Side-chain swaps in a minibinder against GMP synthase

The target is the ATP-PPase domain of glutamine-hydrolyzing GMP synthase from Mesoplasma florum.

Target sequence: WNLDDFIDQQIKEIKETVKDKQVILGLSGGVDSSVAAAIIGKAIGKQLTCIFVDTGLLRKNETIEVMKAYETNFDINIKLVEASDLFFSELKGIKEPEAKRKIIGKCFIDVFTDAARQHKDADFLAQGTIYPDVIESSSHGASSKTIKSHHNVGGLPEDLKFRLIEPLRNLFKDEVRQVGFKLGLPEEMINR

Starting binder: GKSPDELYDEFLDLLEQAKDEIDKGDKKRAKKLLRKAYVVAEKVAKNDGEMKELMRMMFMILIYAAKK

Folding the sequences together gives this model.
Amino acid sequence: WNLDDFIDQQIKEIKETVKDKQVILGLSGGVDSSVAAAIIGKAIGKQLTCIFVDTGLLRKNETIEVMKAYETNFDINIKLVEASDLFFSELKGIKEPEAKRKIIGKCFIDVFTDAARQHKDADFLAQGTIYPDVIESSSHGASSKTIKSHHNVGGLPEDLKFRLIEPLRNLFKDEVRQVGFKLGLPEEMINR
Amino acid sequence: GKSPDELYDEFLDLLEQAKDEIDKGDKKRAKKLLRKAYVVAEKVAKNDGEMKELMRMMFMILIYAAKK
């Protein structure tokens, strides 16, 4: 395959699809979402807003620092949602695992609600979906409901799912890394 | 306990109910339904990739609500 042709084709397709509209992308801190952000950002610049939620529940936020470097190098908007205080205050003193899950879910939905309101003008949702993710999603549920799952790719009600941008969906992880190197991503980010 | 297929159907049903409540103008009820959907999603997801997919679906419903 040809990296330059792939990148040029994705940039062209993204520009033709998005035009003058707005796109949001959830950053997971992984290589896939980072490479997706780079391709989309190269195509549409500040029409892309990348949203990262810092819960403070995992390890230190070195990924956030790398994403801010992205903002300076790729002319895109990065929105850091600092939610660690919310998560820690709501989880304080809670030991029972199921109670923790409910609280974490409440916190995530509250944070997502605020983020959605701030970006209600977005017309597209972008994702760092790669080919192995597509295959696993298609095999979700091994019963008669597998057909139902295929018809609900992404699992959304039909009138909502038509606004996805997935520039990496035909790539394997090693191909995603090659694209990242070609686009100038930091080697530390690519090798995650 | 419920099977993975039954849990996934429950998740999708909760998303559809949330959308129906948004269409009726009851965003508070929709938000409560999505909180429940999150707990179900954690039981359905086999890995981080699946969990991210389920969370993206919930976020799309919230963007739909924000546009309404």

All structures and binding outcomes here come from computation, and none has been measured.

1. What does D9->E/L62->T do to the starting binder? Prediction: Affinity is much lower, and the start remains the working design. Binder D9 had paired with target K145, and L62, on helix 3, had rested against target F112 and T113. The new design cannot be placed reliably. Trading leucine for a small polar residue beside an aromatic ring is a plausible cause, though the swaps are not tested separately.

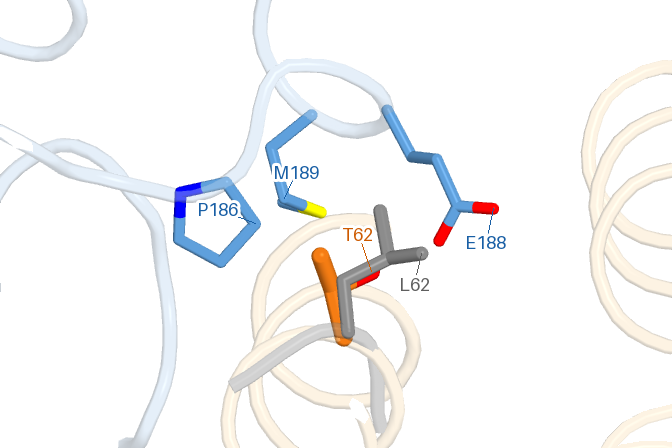
L62->T near target P186, E188 and M189, with the old binder overlaid on the new pose, the old side chain gray, the new one orange and target residues blue. Throughout, dashed lines are the polar contacts of just the one model drawn; the text counts only contacts that most of the models share.

2. How does D5->E/K52->N/I63->V fare? Prediction: It is computed to be slightly favorable and becomes the working design. Binder V63 keeps isoleucine's contact with target A116. N52 only grazes target S28 and Q127, giving up lysine's hydrogen bond to S28, and position 5 stays at the fringe of the interface. These contacts do not explain the small gain.

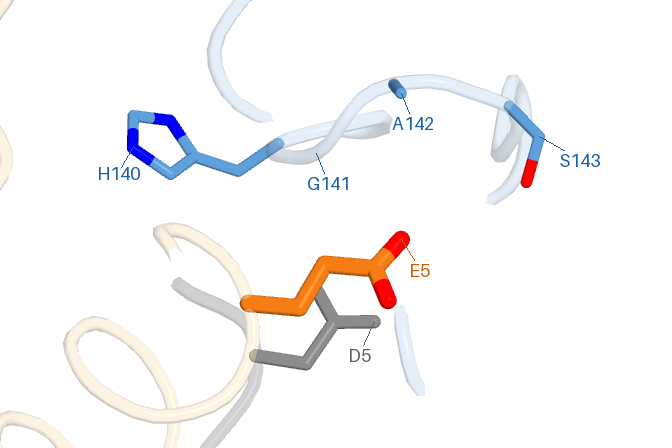
D5->E beside target H140, G141, A142 and S143.

3. What follows from L62->Q/A66->L? Prediction: The pair is computed to be strongly unfavorable and is dropped. Binder L62 had touched target I109 and F112, while A66 lay against target A116 and R117. No dependable pose emerges afterward. A second polar replacement suggests that position 62 needs a hydrophobic side chain, although the swap at 66 may contribute.

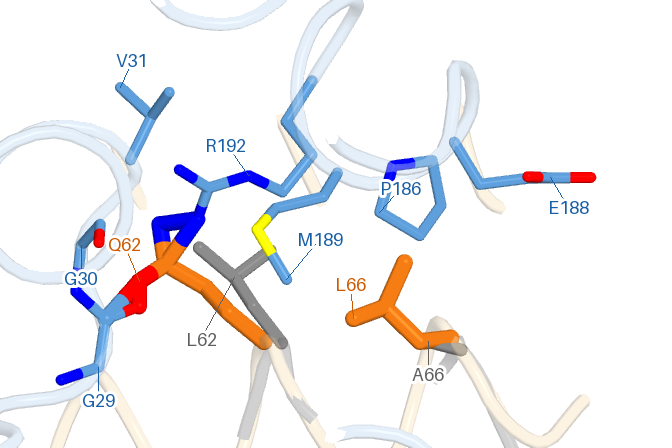
L62->Q/A66->L, with the old binder overlaid on the new pose near target G29, V31, M189 and R192.

4. What is the effect of Y38->F/R56->M? Prediction: Affinity is higher, and both swaps carry forward. On helix 2, binder F38 meets target I104, G105 and F108 just as tyrosine did. Position 56 moves from target L125 and L164 to G26 and L125, a nonpolar setting that probably suits methionine better than charged arginine. The pose also shifts: binder N52 gains a hydrogen bond to the target's G26 backbone, while E42 loses its salt bridge to target R101. Neither swap can take sole credit.

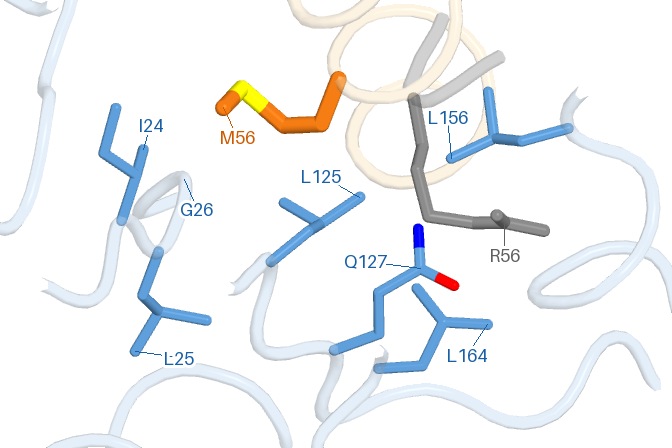
R56->M among target G26, L125, Q127 and L164.

5. Does N52->K/M60->N change anything? Prediction: Affinity falls sharply, so the working design stands. The swaps remove the asparagine bonded to target G26 and the methionine lying against target L125 and F162, leaving the binder's placement uncertain. Earlier designs docked with K52, which casts more suspicion on putting a polar amide in the oily surroundings of position 60.

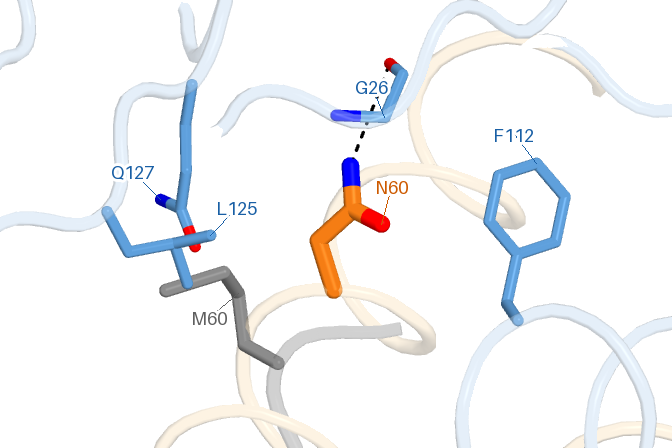
M60->N near target G26, F112, L125 and Q127, with the old binder overlaid on the new pose.

6. What about E53->N/K67->W? Prediction: This design is computed to be highly unfavorable and is set aside. Binder E53 had hydrogen-bonded to target Q127 and the G128 backbone. K67 had lain along target K120 and F162 and bonded to the A122 backbone. Shortening one side chain and making the other a bulky ring could disrupt those bonds, but there is no trustworthy pose to confirm it.

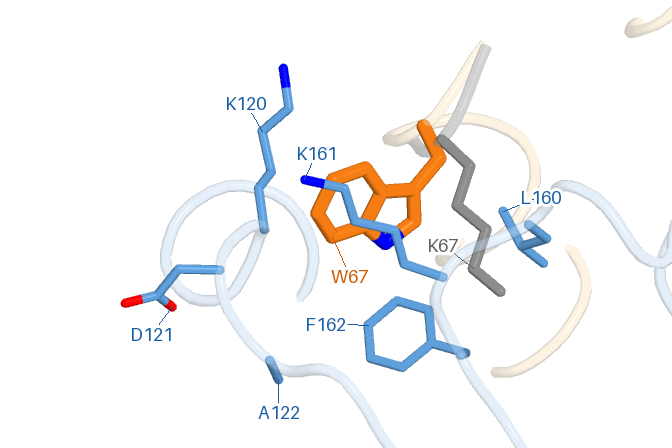
K67->W near target K120, A122 and F162, with the old binder overlaid on the new pose.

7. How does E16->Q/E53->K compare? Prediction: Affinity is slightly higher, making this the working design. Binder Q16 stays against target P157. K53 keeps a backbone hydrogen bond to target Q127 and exchanges glutamate's other hydrogen bonds for a salt bridge with target D133. That charge pairing may help, as may binder M60's added contacts with target D123 and L156.

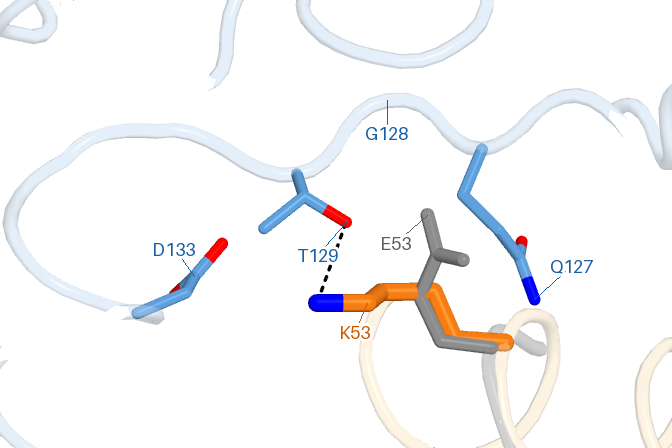
E53->K beside target Q127, G128, T129 and D133.

8. Where does K53->T/M60->V lead? Prediction: Affinity is about the same, and neither swap is kept. Binder T53 loses the bridge to target D133 and instead touches H150, H151 and N152. V60 still reaches target L125 and picks up F162. Set beside design 5, this suggests that position 60 can shrink if it stays hydrophobic.

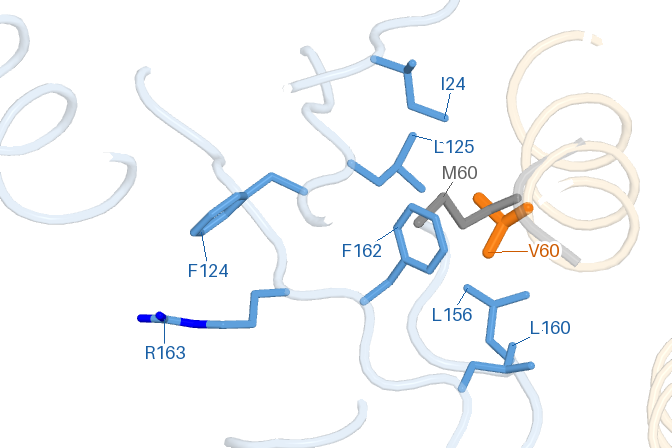
M60->V among target F124, L125, L156 and F162.

9. What happens with Y8->L/K31->N? Prediction: The pair is computed to be roughly neutral, leaving the working design in place. Binder position 8 gives up a hydrogen bond to the target's V153 backbone for hydrophobic contact with V134 and I135. Position 31 exchanges a salt bridge with target D110 for a hydrogen bond to T113. The gains and losses may simply cancel.

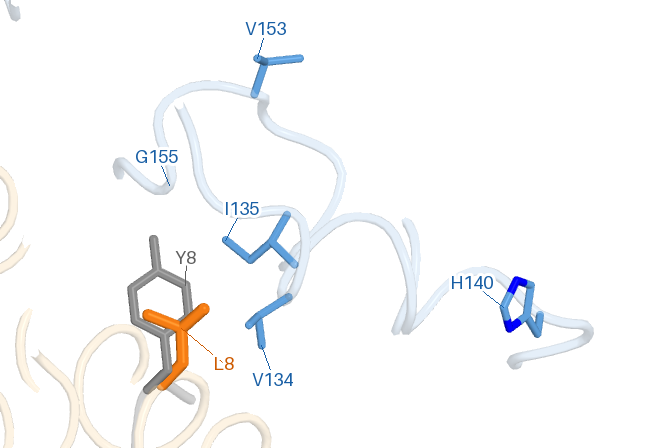
Y8->L near target V134, I135, H140 and V153.

10. What does L12->Q/F38->W bring? Prediction: It is computed to be slightly favorable, and both swaps join the working design. Binder Q12 touches target G155, as leucine did. The larger ring of W38 keeps target G105 and F108, leaves I104 and reaches F112. Broader aromatic packing is a possible reason, though binder K43 also gains a salt bridge with target E98.

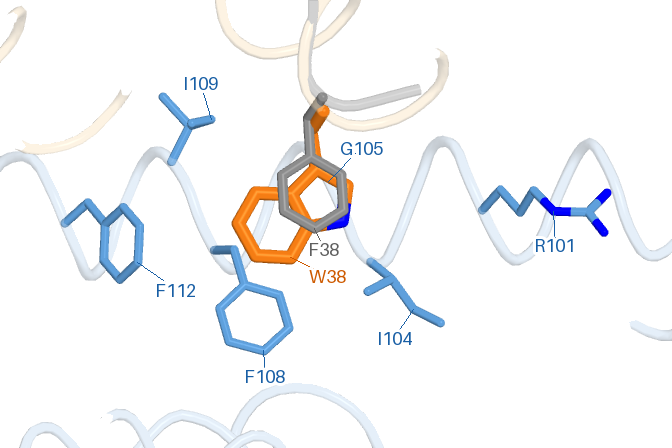
F38->W beside target I104, G105, F108 and F112.

11. How does E5->S/E50->R turn out? Prediction: Affinity is lower, and the swaps are discarded. Binder S5 still touches target H140, and position 50, previously without a stable partner, forms a salt bridge with target E136. However, binder Q16 and K19 both lose contact with target P157, which may outweigh the new charge pair.

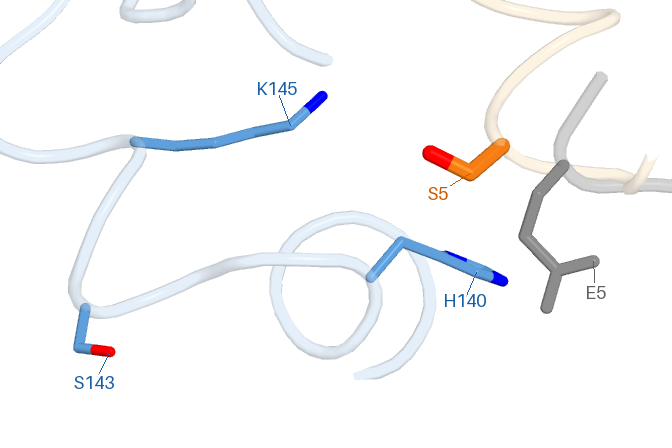
E5->S near target H140, S143 and K145.

12. What comes of Q12->L/R35->Q? Prediction: The combination is computed to be unfavorable and is not adopted. Binder L12 remains on target G155. Q35 preserves arginine's contacts with target K106 and I109 but, being neutral, cannot form its salt bridge to D110. That loss may matter, as may helix 1 losing its contacts with target H140.

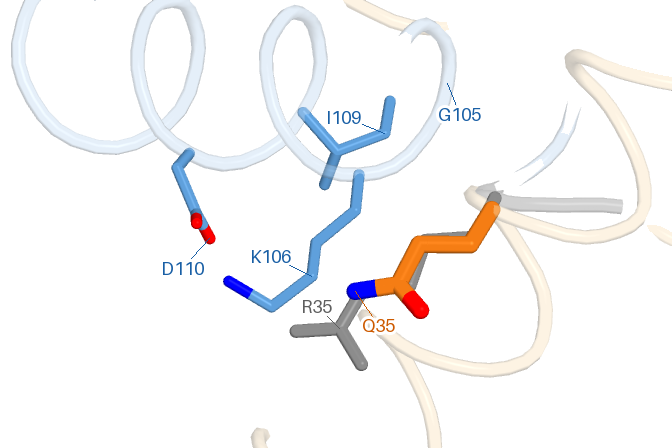
R35->Q beside target G105, K106, I109 and D110.

13. Does R35->Y/M56->F make a difference? Prediction: Affinity is essentially unchanged, so the working design stays. Binder Y35 lies on target K106 and I109 and replaces the salt bridge to D110 with a hydrogen bond. F56 keeps target G26 and I51 while trading L125 for I24 and F112. Both sites appear to have room for an aromatic ring.

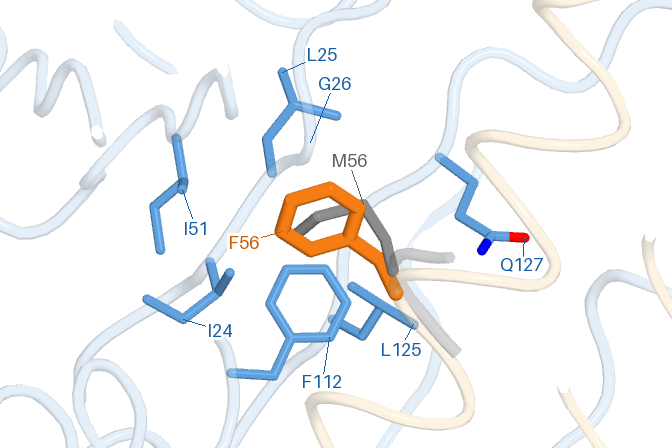
M56->F among target I24, G26, I51, F112 and L125.

14. What is the result of E5->T/Q16->M/F59->V? Prediction: Affinity is far lower, and all three swaps are dropped. Binder F59 had nestled among target I24, I51, F112, A115, A116 and H119, whereas valine reaches only F112. The binder shifts, with T5 moving to target T146 and M16 losing glutamine's hydrogen bond to the target's E158 backbone. An underfilled hydrophobic pocket is the likeliest explanation, though the swap at 59 is not isolated.

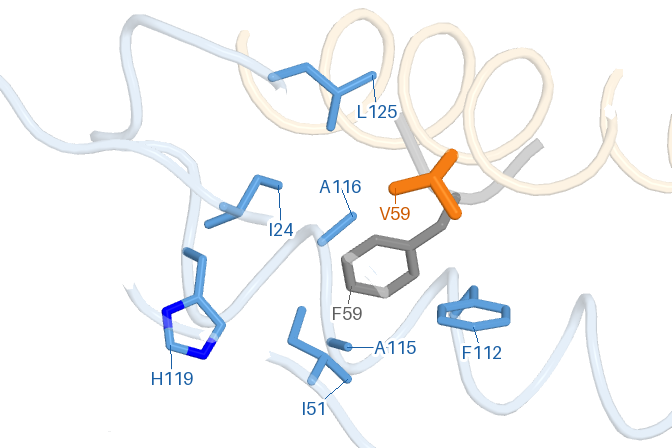
F59->V among target I24, I51, F112, A115, A116 and H119.

15. How does R35->A/W38->Y/N52->K perform? Prediction: It is computed to be very unfavorable, and the working design is retained. Binder A35 loses the bridge to target D110 and only brushes K106 and I109. Y38 no longer reaches target F112, and K52 touches target S28 without bonding to the G26 backbone. The starting binder already had Y38 and K52, so the drop may reflect several supports weakening together.

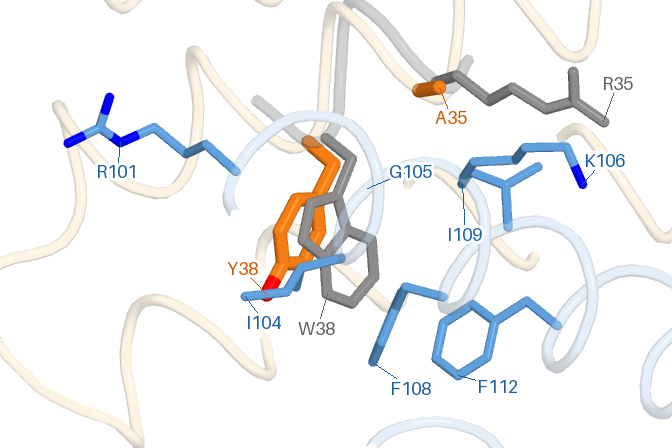
R35->A/W38->Y near target I104, K106, F108, I109 and F112.

16. What does R35->Q/M55->W/A66->W do? Prediction: Affinity stays about level, and the swaps are not carried forward. Binder Q35 again lacks the bridge to target D110. W55 extends beyond target F112 to V53, T55 and F108, while W66 covers target T113, A116 and R117 and hydrogen-bonds to the T113 backbone. The added packing may compensate for the missing salt bridge.

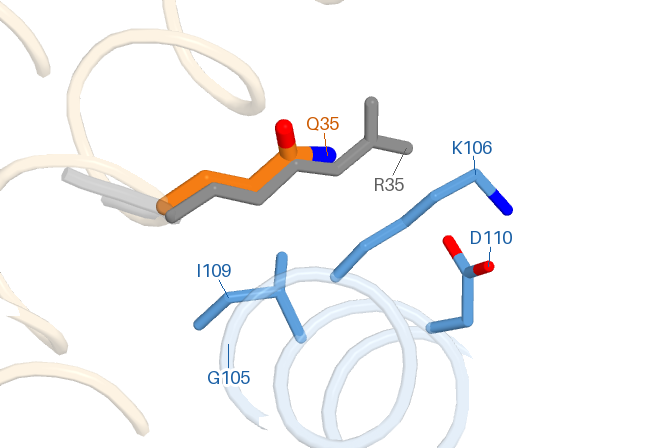
R35->Q with target G105, K106, I109 and D110.

The best overall is design 10, whose predicted affinity is far higher than that of the start. It carries D5->E/L12->Q/E16->Q/Y38->W/K52->N/E53->K/R56->M/I63->V, and its interface is modelled with confidence.

Final binder: GKSPEELYDEFQDLLQQAKDEIDKGDKKRAKKLLRKAWVVAEKVAKNDGEMNKLMMMMFMILVYAAKK

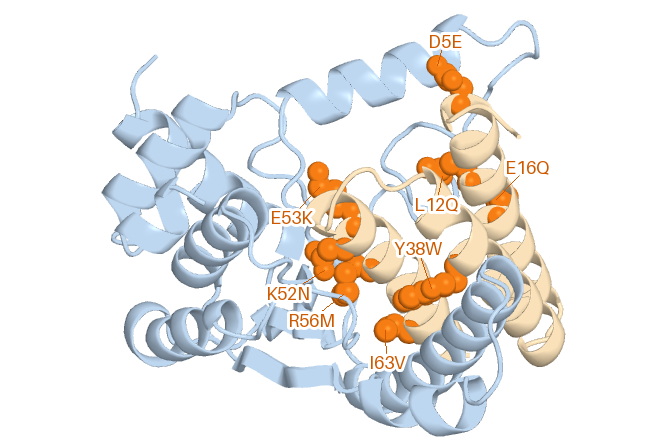
The whole final complex, with the target pale blue, the binder pale orange and side chains that differ from the start shown as orange spheres.

The predictions favor a binder with a hydrophobic face on helix 3, set against target I24, I51, F112 and L125. That means a large aromatic at 59, leucine at 62, methionine or phenylalanine at 56, and methionine or valine at 60. Helix 2 adds an aromatic at 38, where tryptophan spans target F108 and F112.

Around this core, the favored designs match polar partners: binder N52 with the target's G26 backbone, K67 with the target's K120 and A122 backbone, K53 with target D133, and K31 and R35 with target D110. Those salt bridges appear replaceable when other contacts are gained. Because the swaps came in groups, each preference is an inference, but the predictions argue against polar residues at 60 or 62, a small side chain at 59, and stripping contacts from 35, 38 and 52 together.